# Fitting a nanobody to a helix-turn-helix protein

How does a binder grip a surface with so few large side chains to hold? This site on an HTH cro/C1-type domain-containing protein from Sphingobium consists of helices and adjoining loops, rich in alanine, glycine and leucine, with a few polar residues among them. The binder is a nanobody of 112 residues. All structures and binding outcomes here come from computation, not experiment.

Target sequence: MTMLNNRDEGLSLTQTIANQTASGCKKMGLSLAQLALASAIDVERLHSIMDGKAKEITLREIAGLALGLGISPSVLLGDS

Starting nanobody: EVQLVESGGGLVQAGGSLRLSCVASGIKGSLELVAWYRQPPGNERDWVATIFGDKKPVADSVKGRFTVSRDNAKNTLYLQMNSLEPEDTATYYCWDALVDIWGQGTLVTVSS

Predicted starting complex, target first:
């Protein structure tokens, strides 16, 4: 995605989490199953998160993703 | 400010055991979102184990051999490593995800 209309405010929180999760998996070499274990999020829910289609992502899920990806919650939320 | 200090690493023969400690110093209460990672020589960091509420998941490669625990009174995270294999050789880091602080690491070398 190189066509952000506003770099400072171009992505929704849901899409930011999806992008950060996908990027983290690639960097760490994690399969979906490995991340599900590390994050304590079931695979189907994790799939929805990574597709940018998850509704009402919880603080518990954000914490789990951060722990499993080795990135802070603030980075996961786009505050990098 | 919070600092994380790992200890307990060293040289051990295959089949042996080690217990790693991670002591948080400074402002307490930062061990709510914590994990162990390891970095084998020449490789990327790998997730090892997490404490997350009531759940203490470990990576498949260490399941049944490693356990993680926490002593809140001592503000300390532990990693008990049993049945060590040469493939477990790595620098082990504890990480506090909330404040995004890593320890300096403790080297574990497992010889055959």
């Amino acid at each position: 995605m190189t066509m952000l209309n506003n770099r400072d405010e171009g992505l929704s929180l849901t899409q930011t989490i999806a992008n950060q999760t996908a990027s983290g998996c690639k960097k760490m070499g994690l399969s979906l199953a490995q991340l599900a274990l590390a994050s304590a999020i079931d695979v189907e829910r994790l799939h929805s998160i990574m597709d940018g289609k998850a509704k009402e992502i919880t603080l518990r899920e954000i914490a789990g993703l951060a722990l499993g990806l080795g990135i802070s919650p603030s980075v996961l939320l786009g505050d990098s | 400010e919070v600092q994380l200090v790992e200890s307990g690493g060293g040289l051990v023969q295959a089949g042996g055991s080690l217990r790693l400690s991670c002591v948080a110093s400074g402002i307490k209460g930062s061990l709510e979102l914590v994990a162990w990672y390891r970095q084998p020589p020449g490789n990327e960091r790998d997730w090892v184990a997490t404490i997350f509420g009531d759940k203490k998941p470990v990576a498949d490669s260490v399941k049944g051999r490693f356990t993680v625990s926490r002593d809140n009174a001592k503000n300390t995270l532990y990693l008990q490593m049993n049945s060590l294999e040469p493939e477990d050789t790595a620098t082990y880091y504890c990480w506090d995800a909330l404040v995004d602080i890593w320890g300096q690491g403790t080297l574990v070398t497992v010889s055959s």

Numbering is sequential along each chain, not by an antibody scheme. Every mutation is in the binder, and each variant is built on and compared with the incumbent, the best design so far.

## Phenylalanine 52 to tyrosine

What does adding a hydroxyl to this CDR2 ring do? Predicted binding is weaker, and the starting design stays. Binder Phe52 lies against target Ala40, Arg60, Ala63, Gly64 and Leu67, whereas the tyrosine variant cannot be placed reliably. This largely nonpolar patch may have neither room nor a partner for the hydroxyl.

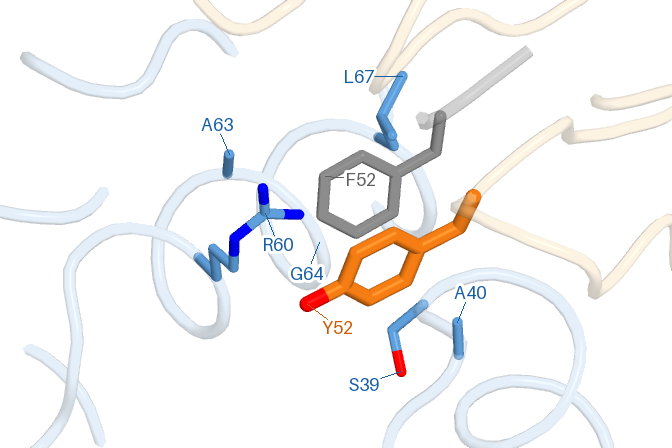
Phenylalanine 52 to tyrosine near target Arg60 and Leu67, with the old side chain gray, the new one orange and target residues blue. In every panel, a dashed line is a polar contact in that particular model; a bond that most other predictions lack is treated as absent in the text.

## Leucine 33 to alanine, lysine 55 to aspartate

How does a smaller CDR1 residue fare alongside a charge reversal in CDR2? Predicted affinity is much higher, and this variant becomes the incumbent. Binder Lys55 only grazes target Ala40, but Asp55 rests against it and forms a salt bridge with target Arg60. Binder Ala33 keeps target Leu67 and gives up Ala63, while binder Thr50 trades its Leu67 contact for a hydrogen bond to the target's Ala38 backbone. Pairing opposite charges is a plausible source of the gain, though the mutations are not tested separately.

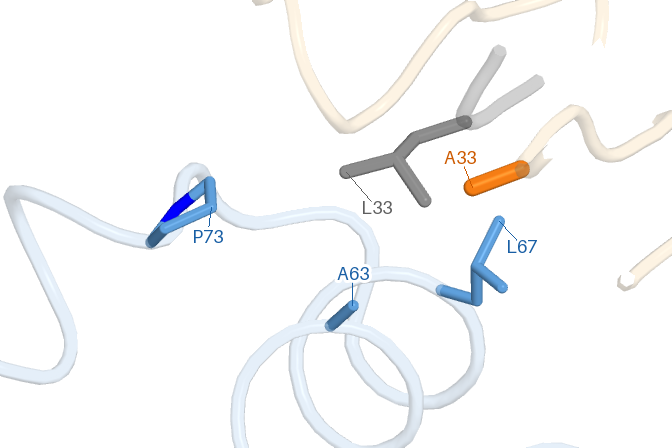
Leucine 33 to alanine, with target Ala63, Leu67 and Pro73.

## Threonine 50 to valine

Can valine stand in for threonine in CDR2? The mutation is predicted to destabilize the complex greatly. Valine has nearly the same shape but lacks the hydroxyl, so the likely cost is binder Thr50's hydrogen bond to the target's Ala38 backbone. No dependable pose emerges to confirm this.

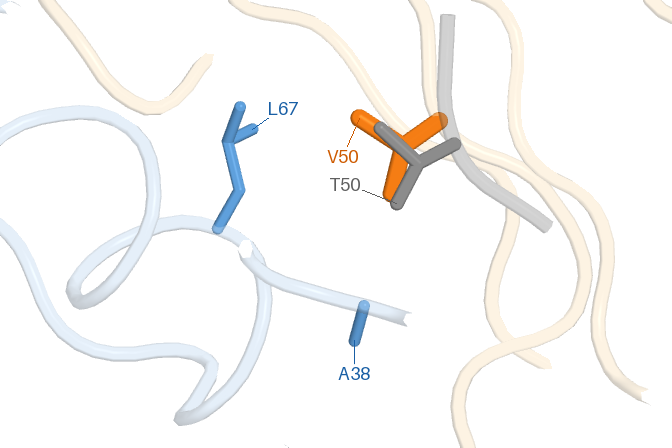
Threonine 50 to valine, with target Ala38 and Leu67.

## Threonine 50 to lysine, phenylalanine 52 to serine

What follows from lysine at 50 and serine at 52? Predicted binding is far weaker, and the docking becomes uncertain. Lysine is probably too long to reproduce threonine's bond to target Ala38, and serine offers little to replace the ring covering target Leu67. Either could be responsible.

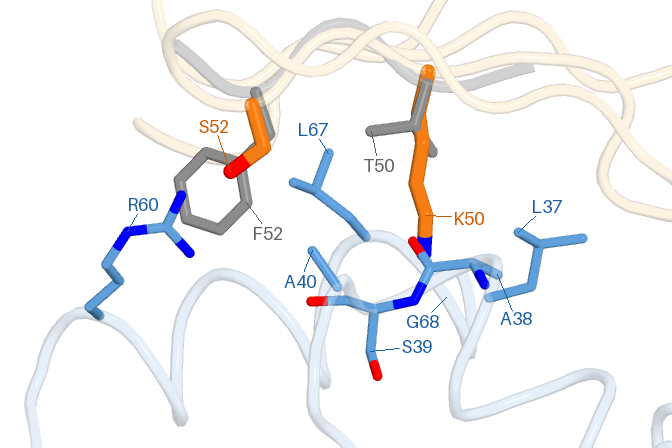
Threonine 50 to lysine and phenylalanine 52 to serine, overlaid on the earlier design's pose near target Ala38, Arg60 and Leu67.

## Tryptophan 95 to serine

What happens when this CDR3 tryptophan shrinks to serine? The change is computed to be unfavorable. Binder Trp95 spans target Ala66, Leu67, Gly70, Ile71 and Ser72, while serine merely brushes Leu67. Binder Ala33 also leaves Leu67, and framework Tyr37 loses its hydrogen bonds to the target backbone at Gly68 and Gly70. The broad ring appears to steady its neighbors as well as cover the target.

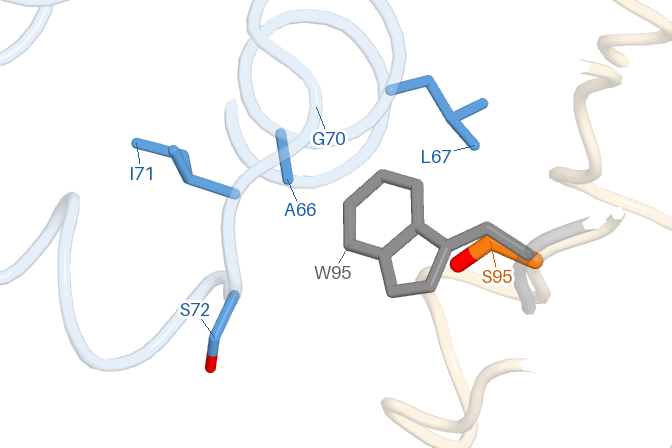
Tryptophan 95 to serine, with target Ala66, Leu67, Gly70, Ile71 and Ser72.

## Threonine 50 to leucine, phenylalanine 52 to tyrosine

How do leucine and tyrosine fare together in CDR2? Predicted affinity is much lower, with no trustworthy pose. Leucine's side chain cannot hydrogen-bond to target Ala38, and tyrosine brings a hydroxyl to the patch around target Leu67. Both echo earlier losses, but their shares are unknown.

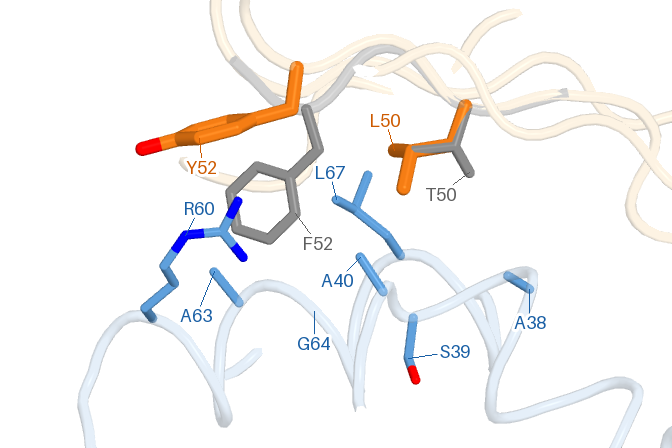
Threonine 50 to leucine and phenylalanine 52 to tyrosine, overlaid on the earlier design's pose near target Ala38, Arg60 and Leu67.

## Aspartate 100 to leucine

What does leucine do in place of this CDR3 acid? The predicted effect is negative. Binder Leu100 retains aspartate's contact with target Ser72 and reaches Pro73. Binder Ala97 gains target Ala66, while binder Trp95 swaps packing against Ala66 for a hydrogen bond to its backbone. These contacts do not explain the loss.

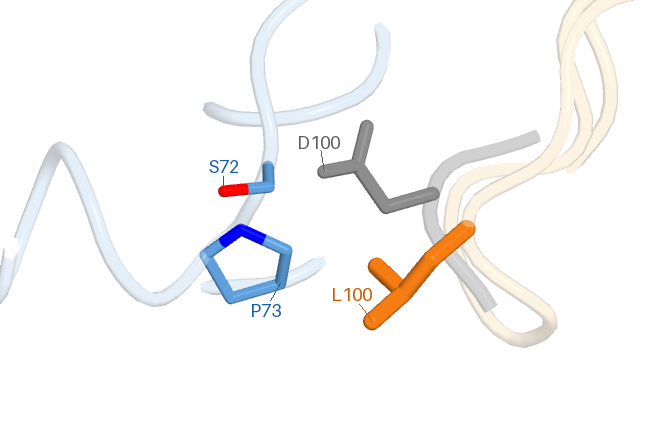
Aspartate 100 to leucine, with target Ser72 and Pro73.

## Valine 34 to threonine, alanine 97 to valine

What comes of threonine in CDR1 and valine in CDR3? The pair is predicted to stabilize the complex and is carried forward. Binder Ala97 meets only target Leu67, whereas Val97 also reaches Ala66 and Pro73. Binder residue 34 skims Leu67 before and after. Binder Ala33 loses Leu67, and binder Trp95 loses target Ser72. Valine's fuller nonpolar fit may drive the gain, but threonine could contribute too.

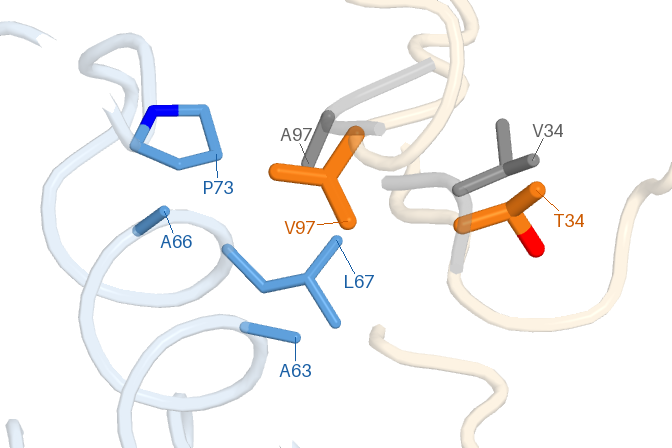
Alanine 97 to valine and valine 34 to threonine, with target Ala66, Leu67 and Pro73.

## Valine 97 to tryptophan, aspartate 100 to tyrosine

How does CDR3 respond to two new aromatic rings? Predicted binding is much weaker. Binder Trp97 keeps target Leu67 and Pro73 but exchanges Ala66 for Ala63, and Tyr100 stays beside target Ser72. Binder Trp95 again trades packing on Ala66 for a backbone hydrogen bond, and binder Tyr37 gains target Met28. The bulk may unsettle the loop, although losing aspartate could also matter.

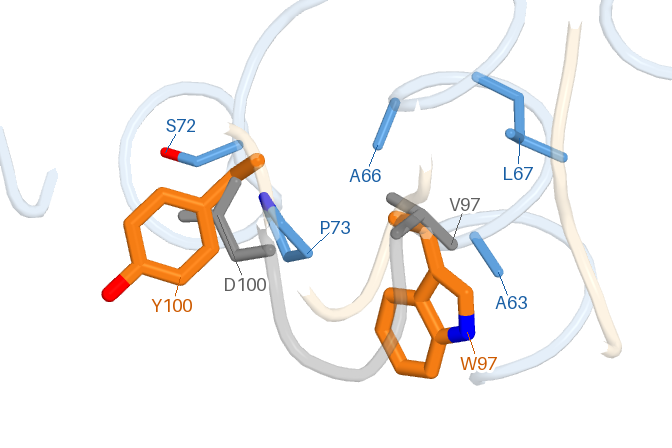
Valine 97 to tryptophan and aspartate 100 to tyrosine, with target Ala63, Ala66, Leu67, Ser72 and Pro73.

## Aspartate 54 to glutamate

What does lengthening this CDR2 acid do? Predicted affinity is essentially unchanged, so the incumbent stays. Neither side chain makes lasting contact with the target, and the charge is preserved, which probably explains the indifference.

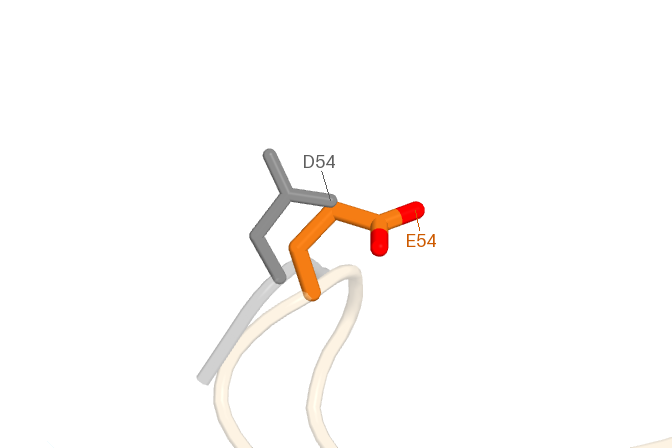
Aspartate 54 to glutamate, with no target residue near enough to draw.

## Threonine 50 to arginine, phenylalanine 52 to isoleucine

What about arginine at 50 with isoleucine at 52? The pair is computed to be highly unfavorable and yields no reliable binding mode. A long cation replaces the compact hydrogen-bond partner of target Ala38, and a branched chain replaces the ring over target Leu67. Since every replacement of Thr50 so far accompanies a large loss, this says little about isoleucine itself.

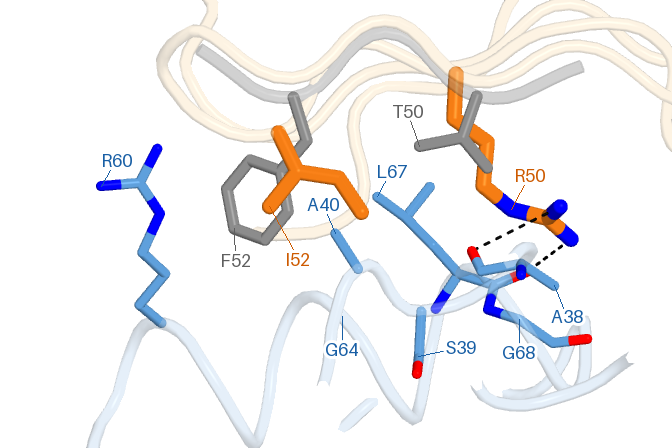
Threonine 50 to arginine and phenylalanine 52 to isoleucine, with target Ala38, Arg60 and Leu67.

## Aspartate 100 to asparagine

How does the neutral amide compare with the acid? Predicted affinity is lower. Binder Asn100 still meets target Ser72, and binder Tyr37 gains target Met28. Together with the leucine result, this suggests that the negative charge matters, although no salt bridge appears to account for it.

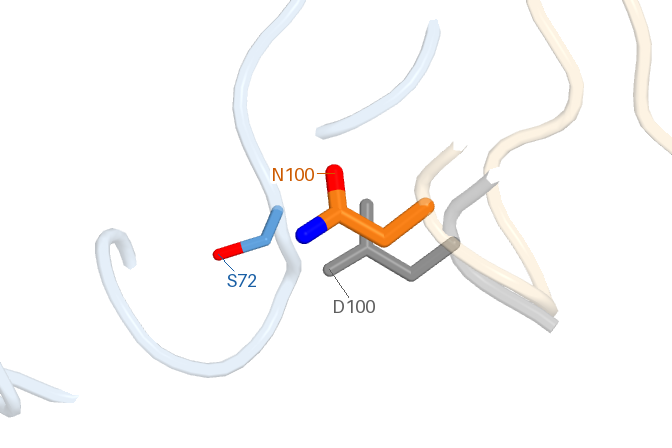
Aspartate 100 to asparagine, with target Ser72.

## Aspartate 55 to methionine

What happens with methionine at this CDR2 position? The mutation is predicted to destabilize the complex. Binder Met55 preserves the contact with target Ala40 but cannot form the salt bridge with Arg60. This single change supports the inference that the charge pair is valuable.

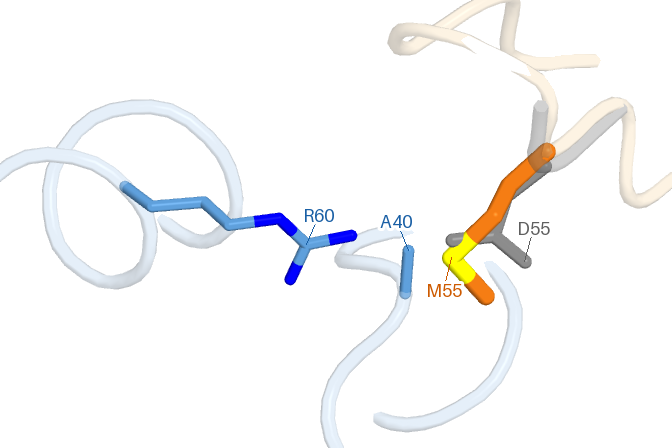
Aspartate 55 to methionine, with target Ala40 and Arg60.

## Threonine 34 to serine, phenylalanine 52 to serine

What do serines at both positions do? The predicted effect is strongly negative. Binder Ser52 abandons target Arg60, Ala63 and Gly64 and only grazes Leu67, while binder Val97 loses target Ala66. Contact at binder residue 34 remains marginal. Lost coverage at 52 is the likelier cause, though it is not isolated.

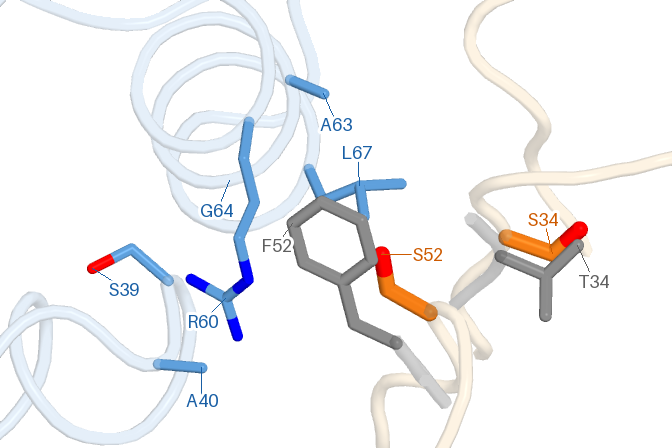
Threonine 34 to serine and phenylalanine 52 to serine, with target Arg60, Ala63, Gly64 and Leu67.

## Threonine 34 to isoleucine

How does a larger, nonpolar residue fare here in CDR1? Predicted binding is weaker. Like threonine, binder Ile34 scarcely reaches target Leu67. However, binder Thr50 gives up its hydrogen bond to target Ala38 and settles against Leu67, and binder Trp102 loses target Gly70. Position 34 seems to act indirectly, by influencing how other residues sit.

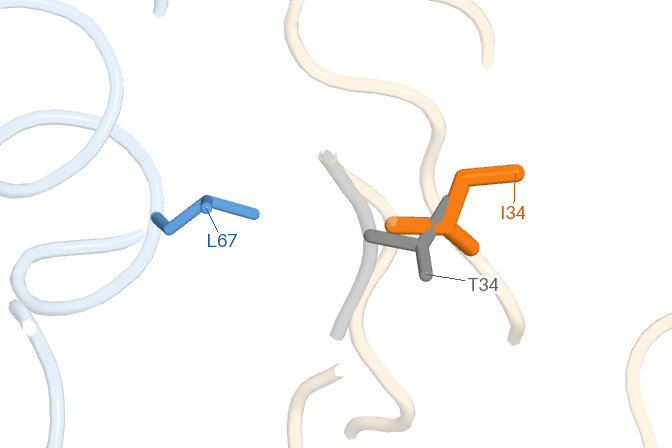
Threonine 34 to isoleucine, with target Leu67.

## Valine 58 to phenylalanine, aspartate 100 to tyrosine

What does an aromatic ring in each of CDR2 and CDR3 bring? The combination is computed to be unfavorable. Binder residue 58 remains at the fringe of target Leu37, and Tyr100 remains at target Ser72. Binder Trp95 and Val97 both lose target Ala66, and Val97 trades Pro73 for Ala63, while binder Tyr37 gains target Met28. Disturbed CDR3 packing or the missing acid could explain the loss, and phenylalanine's part is unresolved.

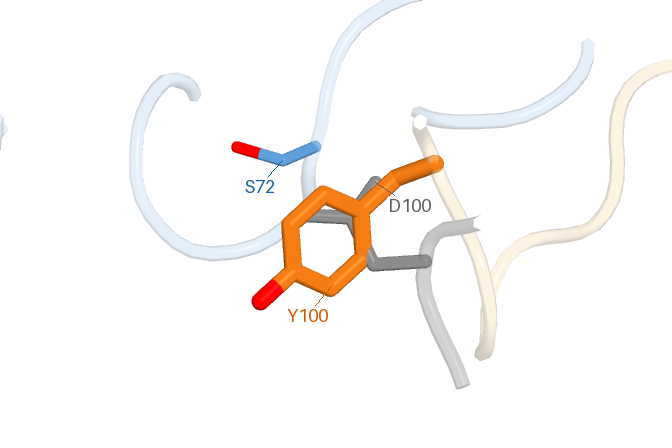
Aspartate 100 to tyrosine, with target Ser72.

## Phenylalanine 52 to leucine

What happens when leucine replaces the ring? Predicted affinity is higher, making this the new incumbent. Binder Leu52 keeps target Arg60 and Leu67 while releasing Ala63 and Gly64. The contacts alone do not explain the gain, but a smaller nonpolar side chain may sit more comfortably against the helix while offering coverage that serine cannot.

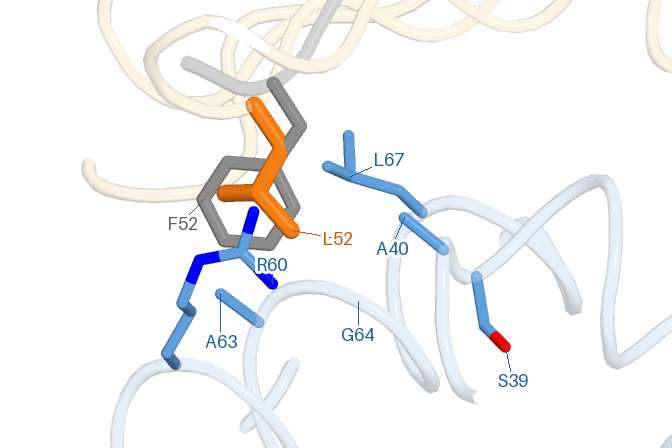
Phenylalanine 52 to leucine, with target Arg60, Ala63, Gly64 and Leu67.

## Valine 97 to leucine, aspartate 100 to asparagine

How do these two conservative CDR3 mutations fare? Together they weaken predicted binding. Binder Leu97 adds target Ala63 to valine's contacts with Ala66, Leu67 and Pro73, while Asn100 drifts to the edge of target Ser72. Asparagine alone lowers predicted affinity in an earlier variant, so leucine need not be at fault.

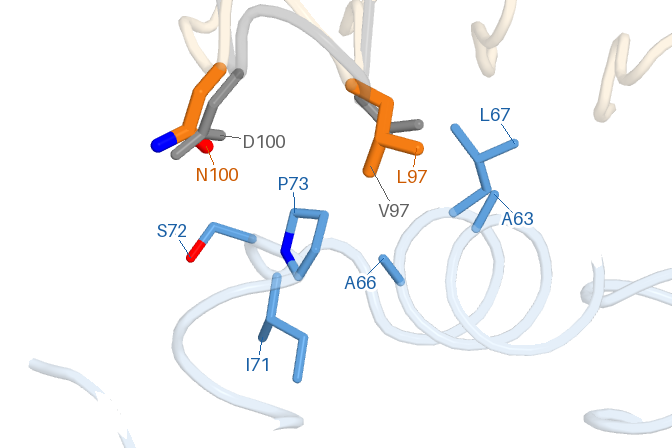
Valine 97 to leucine and aspartate 100 to asparagine, with target Ala63, Ala66, Leu67, Ser72 and Pro73.

## Leucine 52 to glutamate

What does an acid do at this position? Predicted binding is far weaker, and the model finds no convincing pose. Target Arg60 might seem an inviting partner, but binder Leu52 also covers target Leu67. Burying a carboxylate against that nonpolar surface probably costs more than any charge pairing returns.

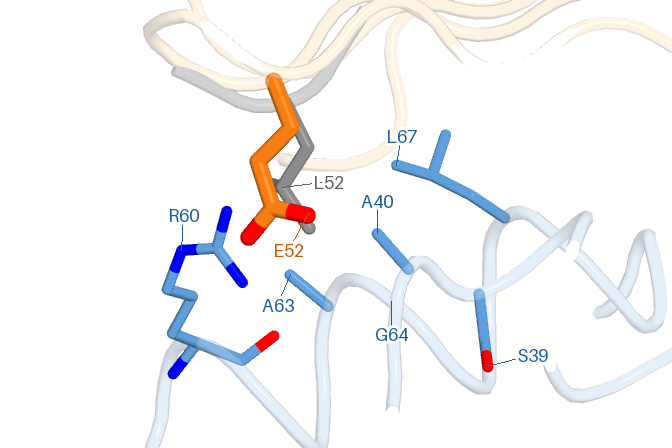
Leucine 52 to glutamate, overlaid on the earlier design's pose near target Arg60 and Leu67.

## What this target wants

The best design carries Ala33, Thr34, Leu52, Asp55 and Val97. Its modelled interface is confident, and its predicted binding is much stronger than the starting nanobody's.

Final sequence: EVQLVESGGGLVQAGGSLRLSCVASGIKGSLEATAWYRQPPGNERDWVATILGDDKPVADSVKGRFTVSRDNAKNTLYLQMNSLEPEDTATYYCWDVLVDIWGQGTLVTVSS

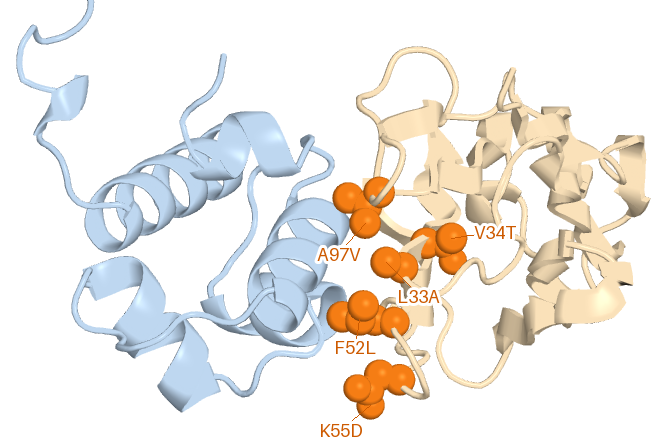
The final complex, with the target pale blue, the binder pale orange and side chains that differ from the start as orange spheres.

The predictions favor nonpolar coverage around target Leu67: leucine at binder position 52, a broad tryptophan at 95, and valine at 97 reaching target Ala66 and Pro73. Binder Tyr37 hydrogen-bonds to the target backbone at Leu67, Gly68 and Gly70, while binder Trp47 and Pro57 cover target Leu37, though none of these three is tested by mutation.

Among polar residues, the predictions favor binder Thr50 for the target's Ala38 backbone, Asp55 for target Arg60, and Asp100 beside target Ser72, the last for unclear reasons. They disfavor replacing any of these, putting polar or charged groups at 52, shrinking 95 to serine, or enlarging 34 to isoleucine. Tryptophan at 97 is also suspect, though tested only in a pair. Suitable size and chemistry appear to matter more here than touching additional target residues.